Designing a minibinder against the microcin J25-processing protein McjB

The surface this binder covers is made of short helical stretches and loops, with exposed aromatic, leucine and proline side chains set among charged ones. It belongs to a McjB C-terminal domain-containing protein from Microbacteriaceae, and the binder is a helical miniprotein of 79 residues.

Target: MNFDDVRATVDDVIEAMFKTHPYEHLFVRDGWPAASCESVAVAVAAVLEDRDLGQWTMVTAGRPGEANGHAWLELRDDDGTVLFSIDYTLYQFPELSSGPFVGEGCTPAVYEFTDVRSEGSVWEWDWLGDETQPSRRLIRAVRAQLAEAEDEN

Starting binder: SILEKFLKSLKQLIELMKKIVEFVKEEEGGELSEEAEEYLKNLAKMEVKKLIKNFGITDPDMVEVIINAFMNVVEALMQ

Structure prediction before any mutation:
Amino acid sequence: MNFDDVRATVDDVIEAMFKTHPYEHLFVRDGWPAASCESVAVAVAAVLEDRDLGQWTMVTAGRPGEANGHAWLELRDDDGTVLFSIDYTLYQFPELSSGPFVGEGCTPAVYEFTDVRSEGSVWEWDWLGDETQPSRRLIRAVRAQLAEAEDEN
Amino acid sequence: SILEKFLKSLKQLIELMKKIVEFVKEEEGGELSEEAEEYLKNLAKMEVKKLIKNFGITDPDMVEVIINAFMNVVEALMQ
């Protein structure tokens, strides 16, 4: 696995998300990166698969007694060891980080968001839904944006 | 209590939706397109359903009442 290609793909997806029309993504000027963690996870995972850069586990989890949670991606080996994590919106929690986490091992979020709500393929995530749902629309918009960029050379 | 925490979280979600609606309105010149309205309704409905599930609320009648009340608030924000 070439993690430089993973990092480049994450950057490409984030750039593409900012280029889509506002109704195709979940973040706002004063709200970014809050409320965007799930959108980033699904869009990044989809494009990583498009580029044959592995199948990533989407983890959603919360802190006890809090409805708002957090979501991130993990690449795991066959033993379940986390090899690499993509937690681009981690810094919405400034007590945890001043910036994104895109690197080897676990995101710092694992030590705070201990109440795992789901983990698995983004294609099996309960809230991905059908083609009318925001996450599906976002994936299509990001893919279209990246295809246009590649065609333009 | 659980009820108090749920109501607090619901109020926070309403405040977030207000910011998102205002942002999208500004990007569209002050008025939401039909497409933007449909997107925001779908987003809002998804988020309140997640909140309900995260608090373990399973009574179908209560779920329906909460969703309908929340969506009425969201639609008012869009006016």

All structures and binding changes here are predictions of a computational model, not experimental observations. At the start, the binder's first helix lies against target H21, P22, V28 and R29, while its second runs from target Y23 and P134 to E38, W127 and A67. Each round modifies the best design so far, the incumbent, and is compared with it.

Round 1 tries A36Y, which leaves the modelled interaction essentially unchanged. The alanine in the second helix only grazes target Y23, and the tyrosine packs against it. Binder E28 gains a hydrogen bond to that target residue while binder E35 loses its packing there, so the contacts may simply trade off. The starting design stays.

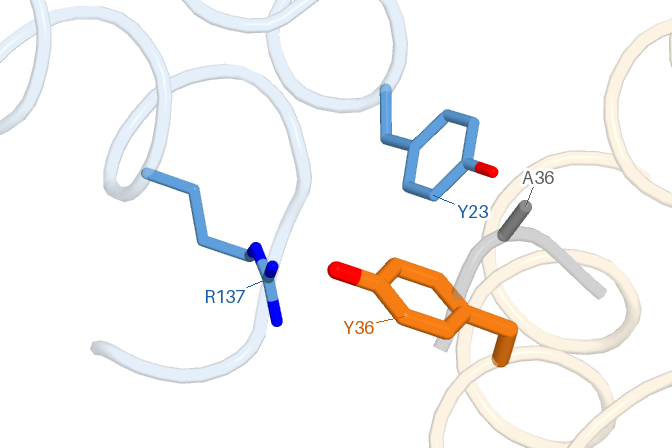
A36Y beside target Y23 and R137, with the old side chain gray, the new one orange and target residues blue. The close-ups each come from a single predicted structure, whose polar contacts are dashed; the discussion ignores those that don't recur across predictions.

In round 2, L16R/L43I is predicted to stabilize the complex. Position 16, in the first helix, goes from no steady contact to brushing target F27 and A35. Position 43, in the second, trades target L26 for P134, and elsewhere binder K5 gains a hydrogen bond to the backbone of target G65. The credit cannot be divided here, and both substitutions enter the incumbent.

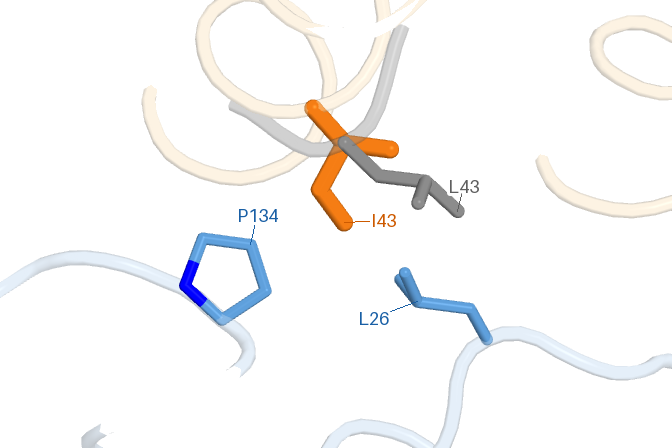
L43I with target L26 and P134.

Round 3 makes I20F, and the calculation disfavors it. The isoleucine hardly reaches target L26, whereas the phenylalanine packs on both L26 and F27. However, binder E27 and E28 come away from target Y23, suggesting that extra bulk here unseats the end of the first helix.

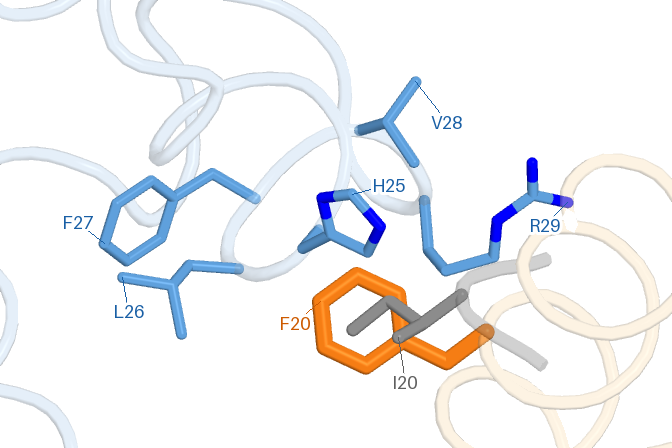
I20F with target H25, L26, F27, V28 and R29.

With R16V in round 4, the modelled interaction gets weaker. Valine packs on target F27, which arginine only skims, so the contacts do not explain the loss. Arginine's positive charge may suit this acidic target. It stays in the incumbent.

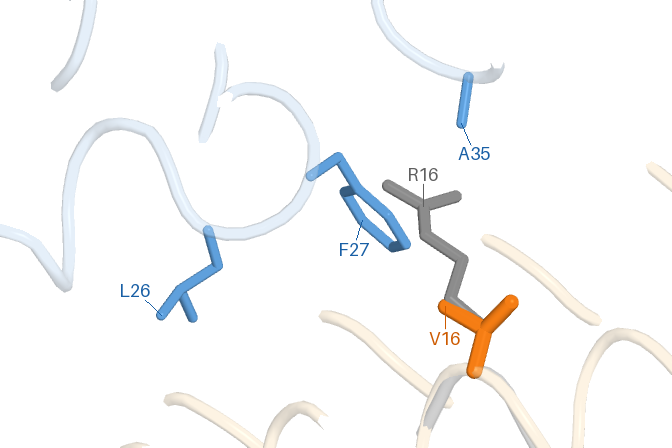
R16V with target L26, F27 and A35.

Round 5 brings K53R, computed to be favorable. The lysine in the second helix already forms a salt bridge with target D126 and lies on W127. Arginine keeps both and also packs against D126, probably because its broad, flat guanidinium group fits an acid beside an indole ring well. R53 is carried forward.

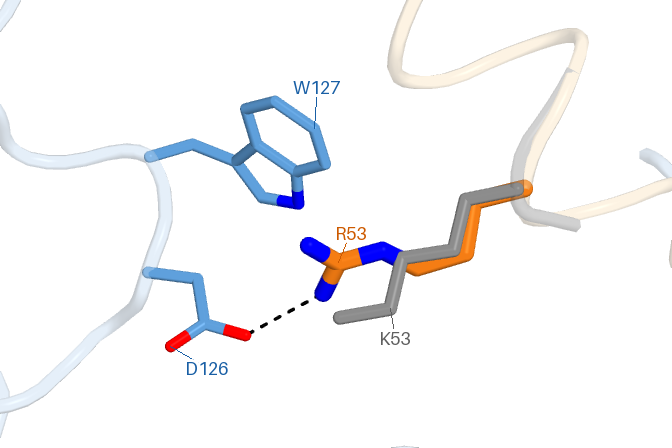
K53R with target D126 and W127.

K19Q, in round 6, is predicted to destabilize the complex. The lysine in the first helix rests against target D30, which glutamine scarcely reaches, and binder F23 loses its packing on target L26. No salt bridge is involved, but a long, positive side chain plausibly suits this acidic neighbor. K19 remains.

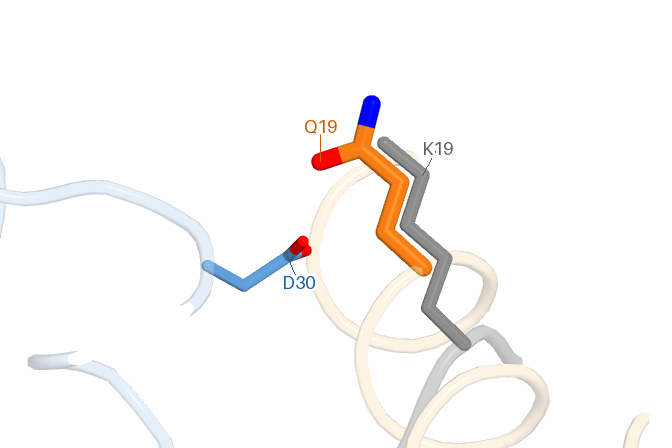
K19Q with target D30.

Round 7 pairs I43L/M46S and is computed to be strongly unfavorable. Position 43 packs on target P134 with either side chain. Methionine 46 also covers that proline, while serine makes only glancing contact with target W127 and Q133. Lost hydrophobic cover is a likely cause, though the pair does not isolate it. Neither is kept.

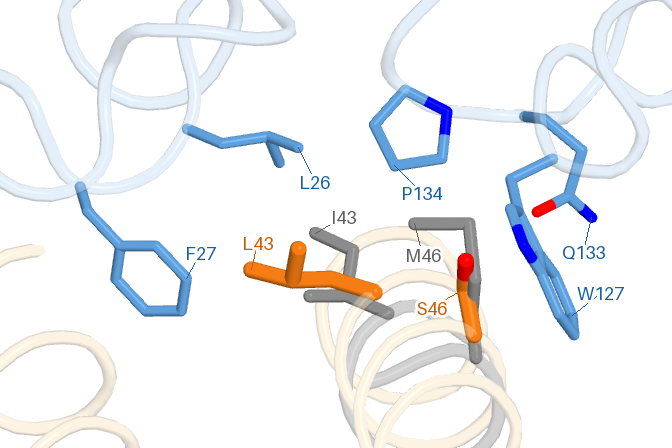
I43L/M46S with target L26, F27, W127, Q133 and P134.

The calculation favors E27Y in round 8. The glutamate, late in the first helix, packs only on target Y23. Tyrosine spreads across target H21, P22 and Y23 and hydrogen-bonds to the histidine. An aromatic ring with a polar tip seems well matched to this cluster of rings, and Y27 joins the incumbent.

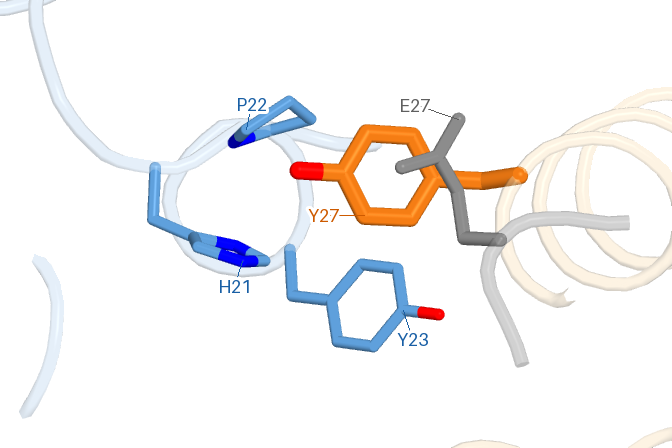
E27Y with target H21, P22 and Y23.

In round 9, M17L/L40W makes the modelled interaction much weaker. Position 17 only brushes target F27 either way. At position 40, tryptophan turns a marginal contact with target L26 into packing on L26 and F27, but binder Y27 leaves target Y23, and binder Y39 and M46 leave target P134. As in round 3, a large ring may be wedging the partners apart, though M17L could contribute.

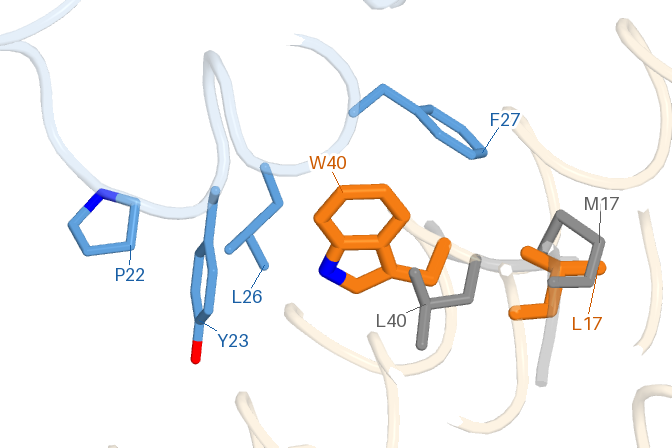
L40W/M17L with target P22, Y23, L26 and F27.

Round 10 tests F23E, predicted to destabilize the complex severely. The binder's phenylalanine lies across target P22, L26 and R29. Glutamate keeps only L26 and brings a negative charge close to target D30, so lost packing and repulsion probably add together. The phenylalanine stays.

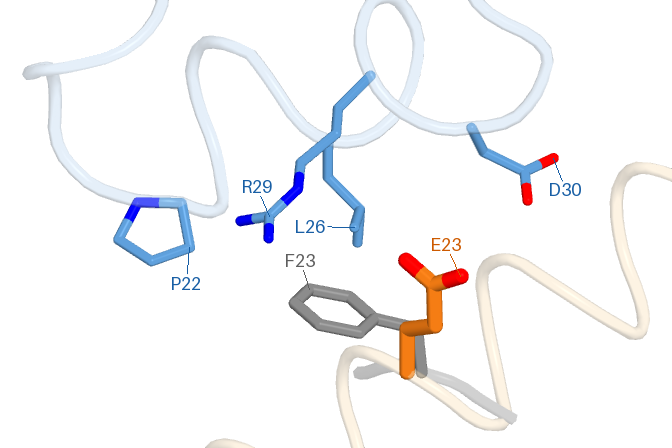
F23E with target P22, L26, R29 and D30.

Y27F/Y39A, in round 11, is disfavored by the calculation. Without its hydroxyl, binder residue 27 cannot hydrogen-bond to target H21, and it also leaves target Y23. Alanine at 39 touches that tyrosine but gives up the old packing on target P134 and R137. The whole binder shifts, so the blame is hard to assign, and both binder tyrosines are retained.

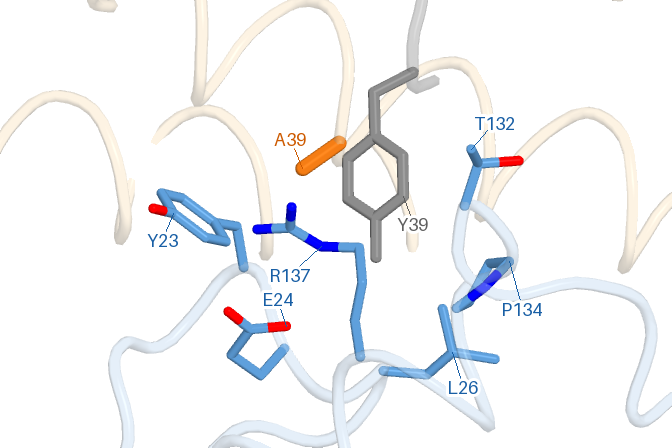
Y39A with target Y23, E24, L26, T132, P134 and R137.

Round 12 combines R16K/E47Y, and the modelled interaction weakens. Arginine 16 now packs on target F27 and A35; lysine loses A35 but hydrogen-bonds to the backbone of target F27 and D30. Position 47 packs on target F27 as either residue. Farther off, binder Y39 loses target P134 and binder N54 loses target R117, which may outweigh the new bonds. Either substitution could be responsible, and both are dropped.

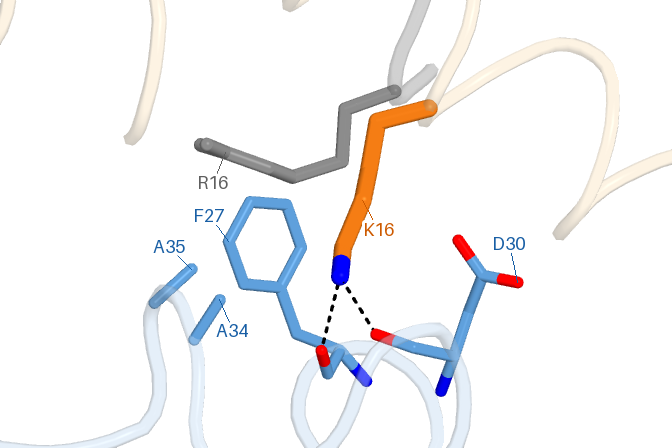
R16K with target F27, D30, A34 and A35.

N42L in round 13 is predicted to stabilize the complex. The asparagine in the second helix has no steady partner, while leucine packs on target Q133 and P134. Binder I43 loosens from that proline and binder R16 from target A35, but the new nonpolar contact apparently more than compensates. This design becomes the incumbent.

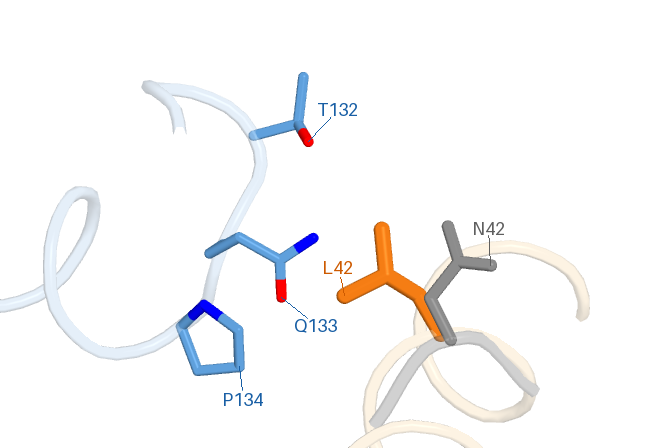
N42L with target T132, Q133 and P134.

Round 14 tries I43L alone, which is computed to be unfavorable. Isoleucine now just skims target L26 and P134, whereas leucine packs on the proline, and binder R16 gains a salt bridge to target D30. These contacts do not account for the result. I43 stays, and leucine may have borne part of the cost in round 7.

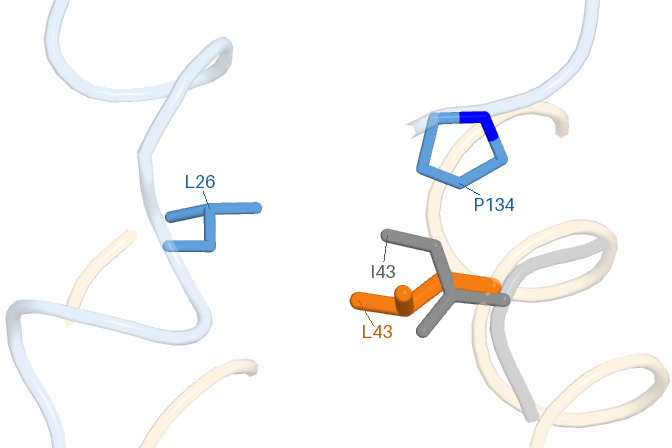
I43L with target L26 and P134.

With F23L in round 15, the modelled interaction gets far weaker. Leucine loses target P22 and R29 and hardly meets L26. Taken with F23E, this suggests that the site needs the reach and flat face of the ring, and that hydrophobicity alone is insufficient.

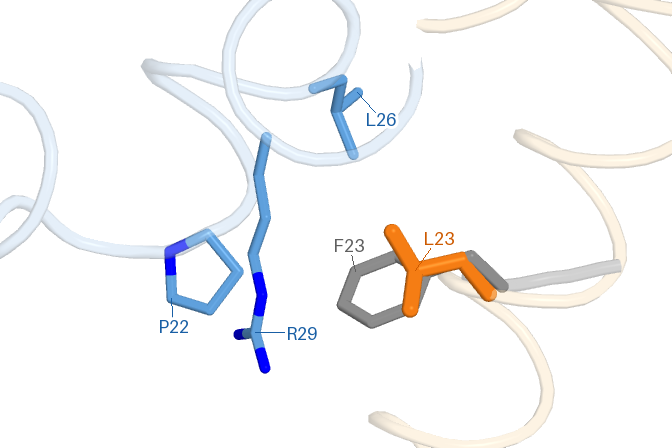
F23L with target P22, L26 and R29.

Round 16 introduces E28I/N54Y, predicted to destabilize the complex. Isoleucine 28 still packs on target Y23 but cannot make the glutamate's hydrogen bond to it. Tyrosine 54 keeps target R117 and adds packing on E66 and A67, with a hydrogen bond to the E66 backbone. Meanwhile, the hydrogen bonds from binder Y27 to target H21 and binder K5 to target G65 disappear, possibly cancelling those gains. The incumbent stands.

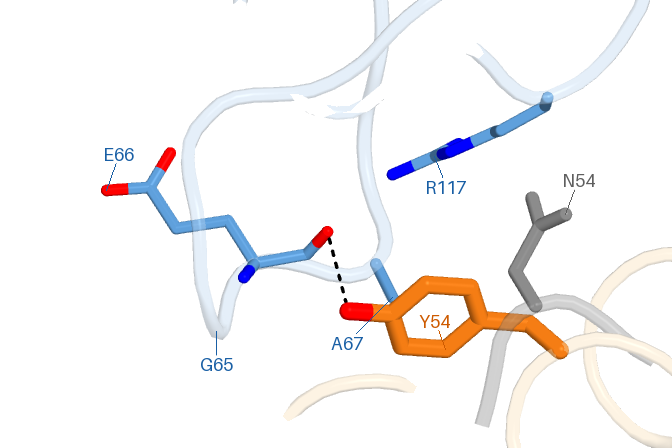
N54Y with target G65, E66, A67 and R117.

N54Y by itself, in round 17, is computed to be about neutral. Tyrosine packs on target R117 as asparagine does, without the extra loop contacts, and binder K50 slips off target W125. This points to E28I, alone or in combination, as the liability in round 16. N54 is retained.

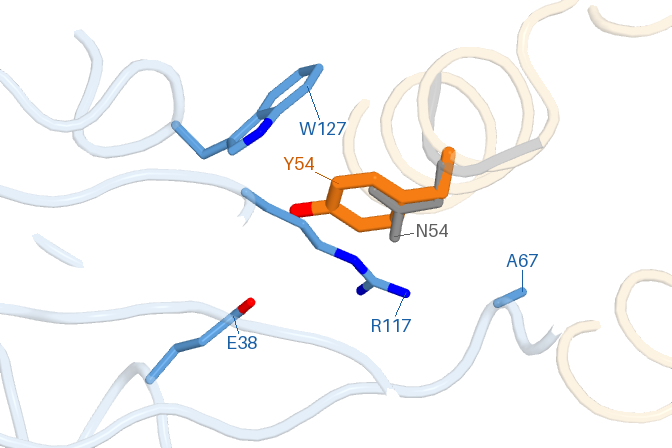
N54Y with target E38, A67, R117 and W127.

Round 18 makes K50A, which the calculation strongly disfavors. The lysine forms a salt bridge with target E38 and lays its chain against W125 and W127. Alanine keeps only W127, and binder N54 loses target R117. Both charge and length probably matter here, and K50 stays.

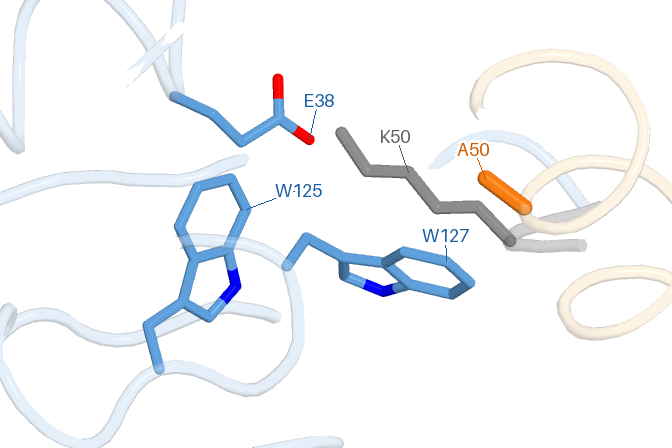
K50A with target E38, W125 and W127.

The best design is therefore the one from round 13, carrying L16R/E27Y/N42L/L43I/K53R. It is predicted to form a much more stable complex than the start, with a confidently modelled interface.

Final binder: SILEKFLKSLKQLIERMKKIVEFVKEYEGGELSEEAEEYLKLIAKMEVKKLIRNFGITDPDMVEVIINAFMNVVEALMQ

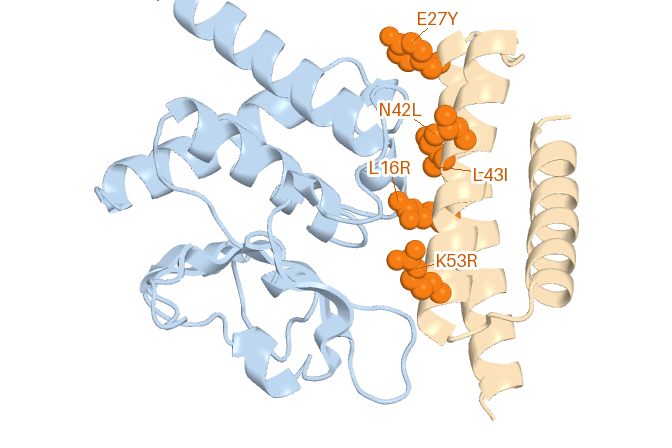
The whole final complex, with the target pale blue, the binder pale orange and side chains that differ from the start as orange spheres.

On the target stretch from H21 to D30, the predictions favor phenylalanine at binder position 23, tyrosine at 27, lysine at 19 and, less certainly, a hydrogen-bonding glutamate at 28. Around target P134 they favor leucine at binder 42 and isoleucine at 43, while Y39 and M46 appear useful on the evidence of paired substitutions only. Target E38, D126 and the neighboring tryptophans call for long, positive side chains, namely binder K50 and R53. Arginine is also preferred at binder 16, for less evident reasons.

The predictions argue against trimming binder F23 or K50, placing an acid near target D30, and pushing large rings toward target L26 and F27 from binder position 20 or, probably, 40. Tyrosine at binder 36 or 54 brings no computed benefit. On this surface, a new contact tends to be favored only when the main existing ones survive it.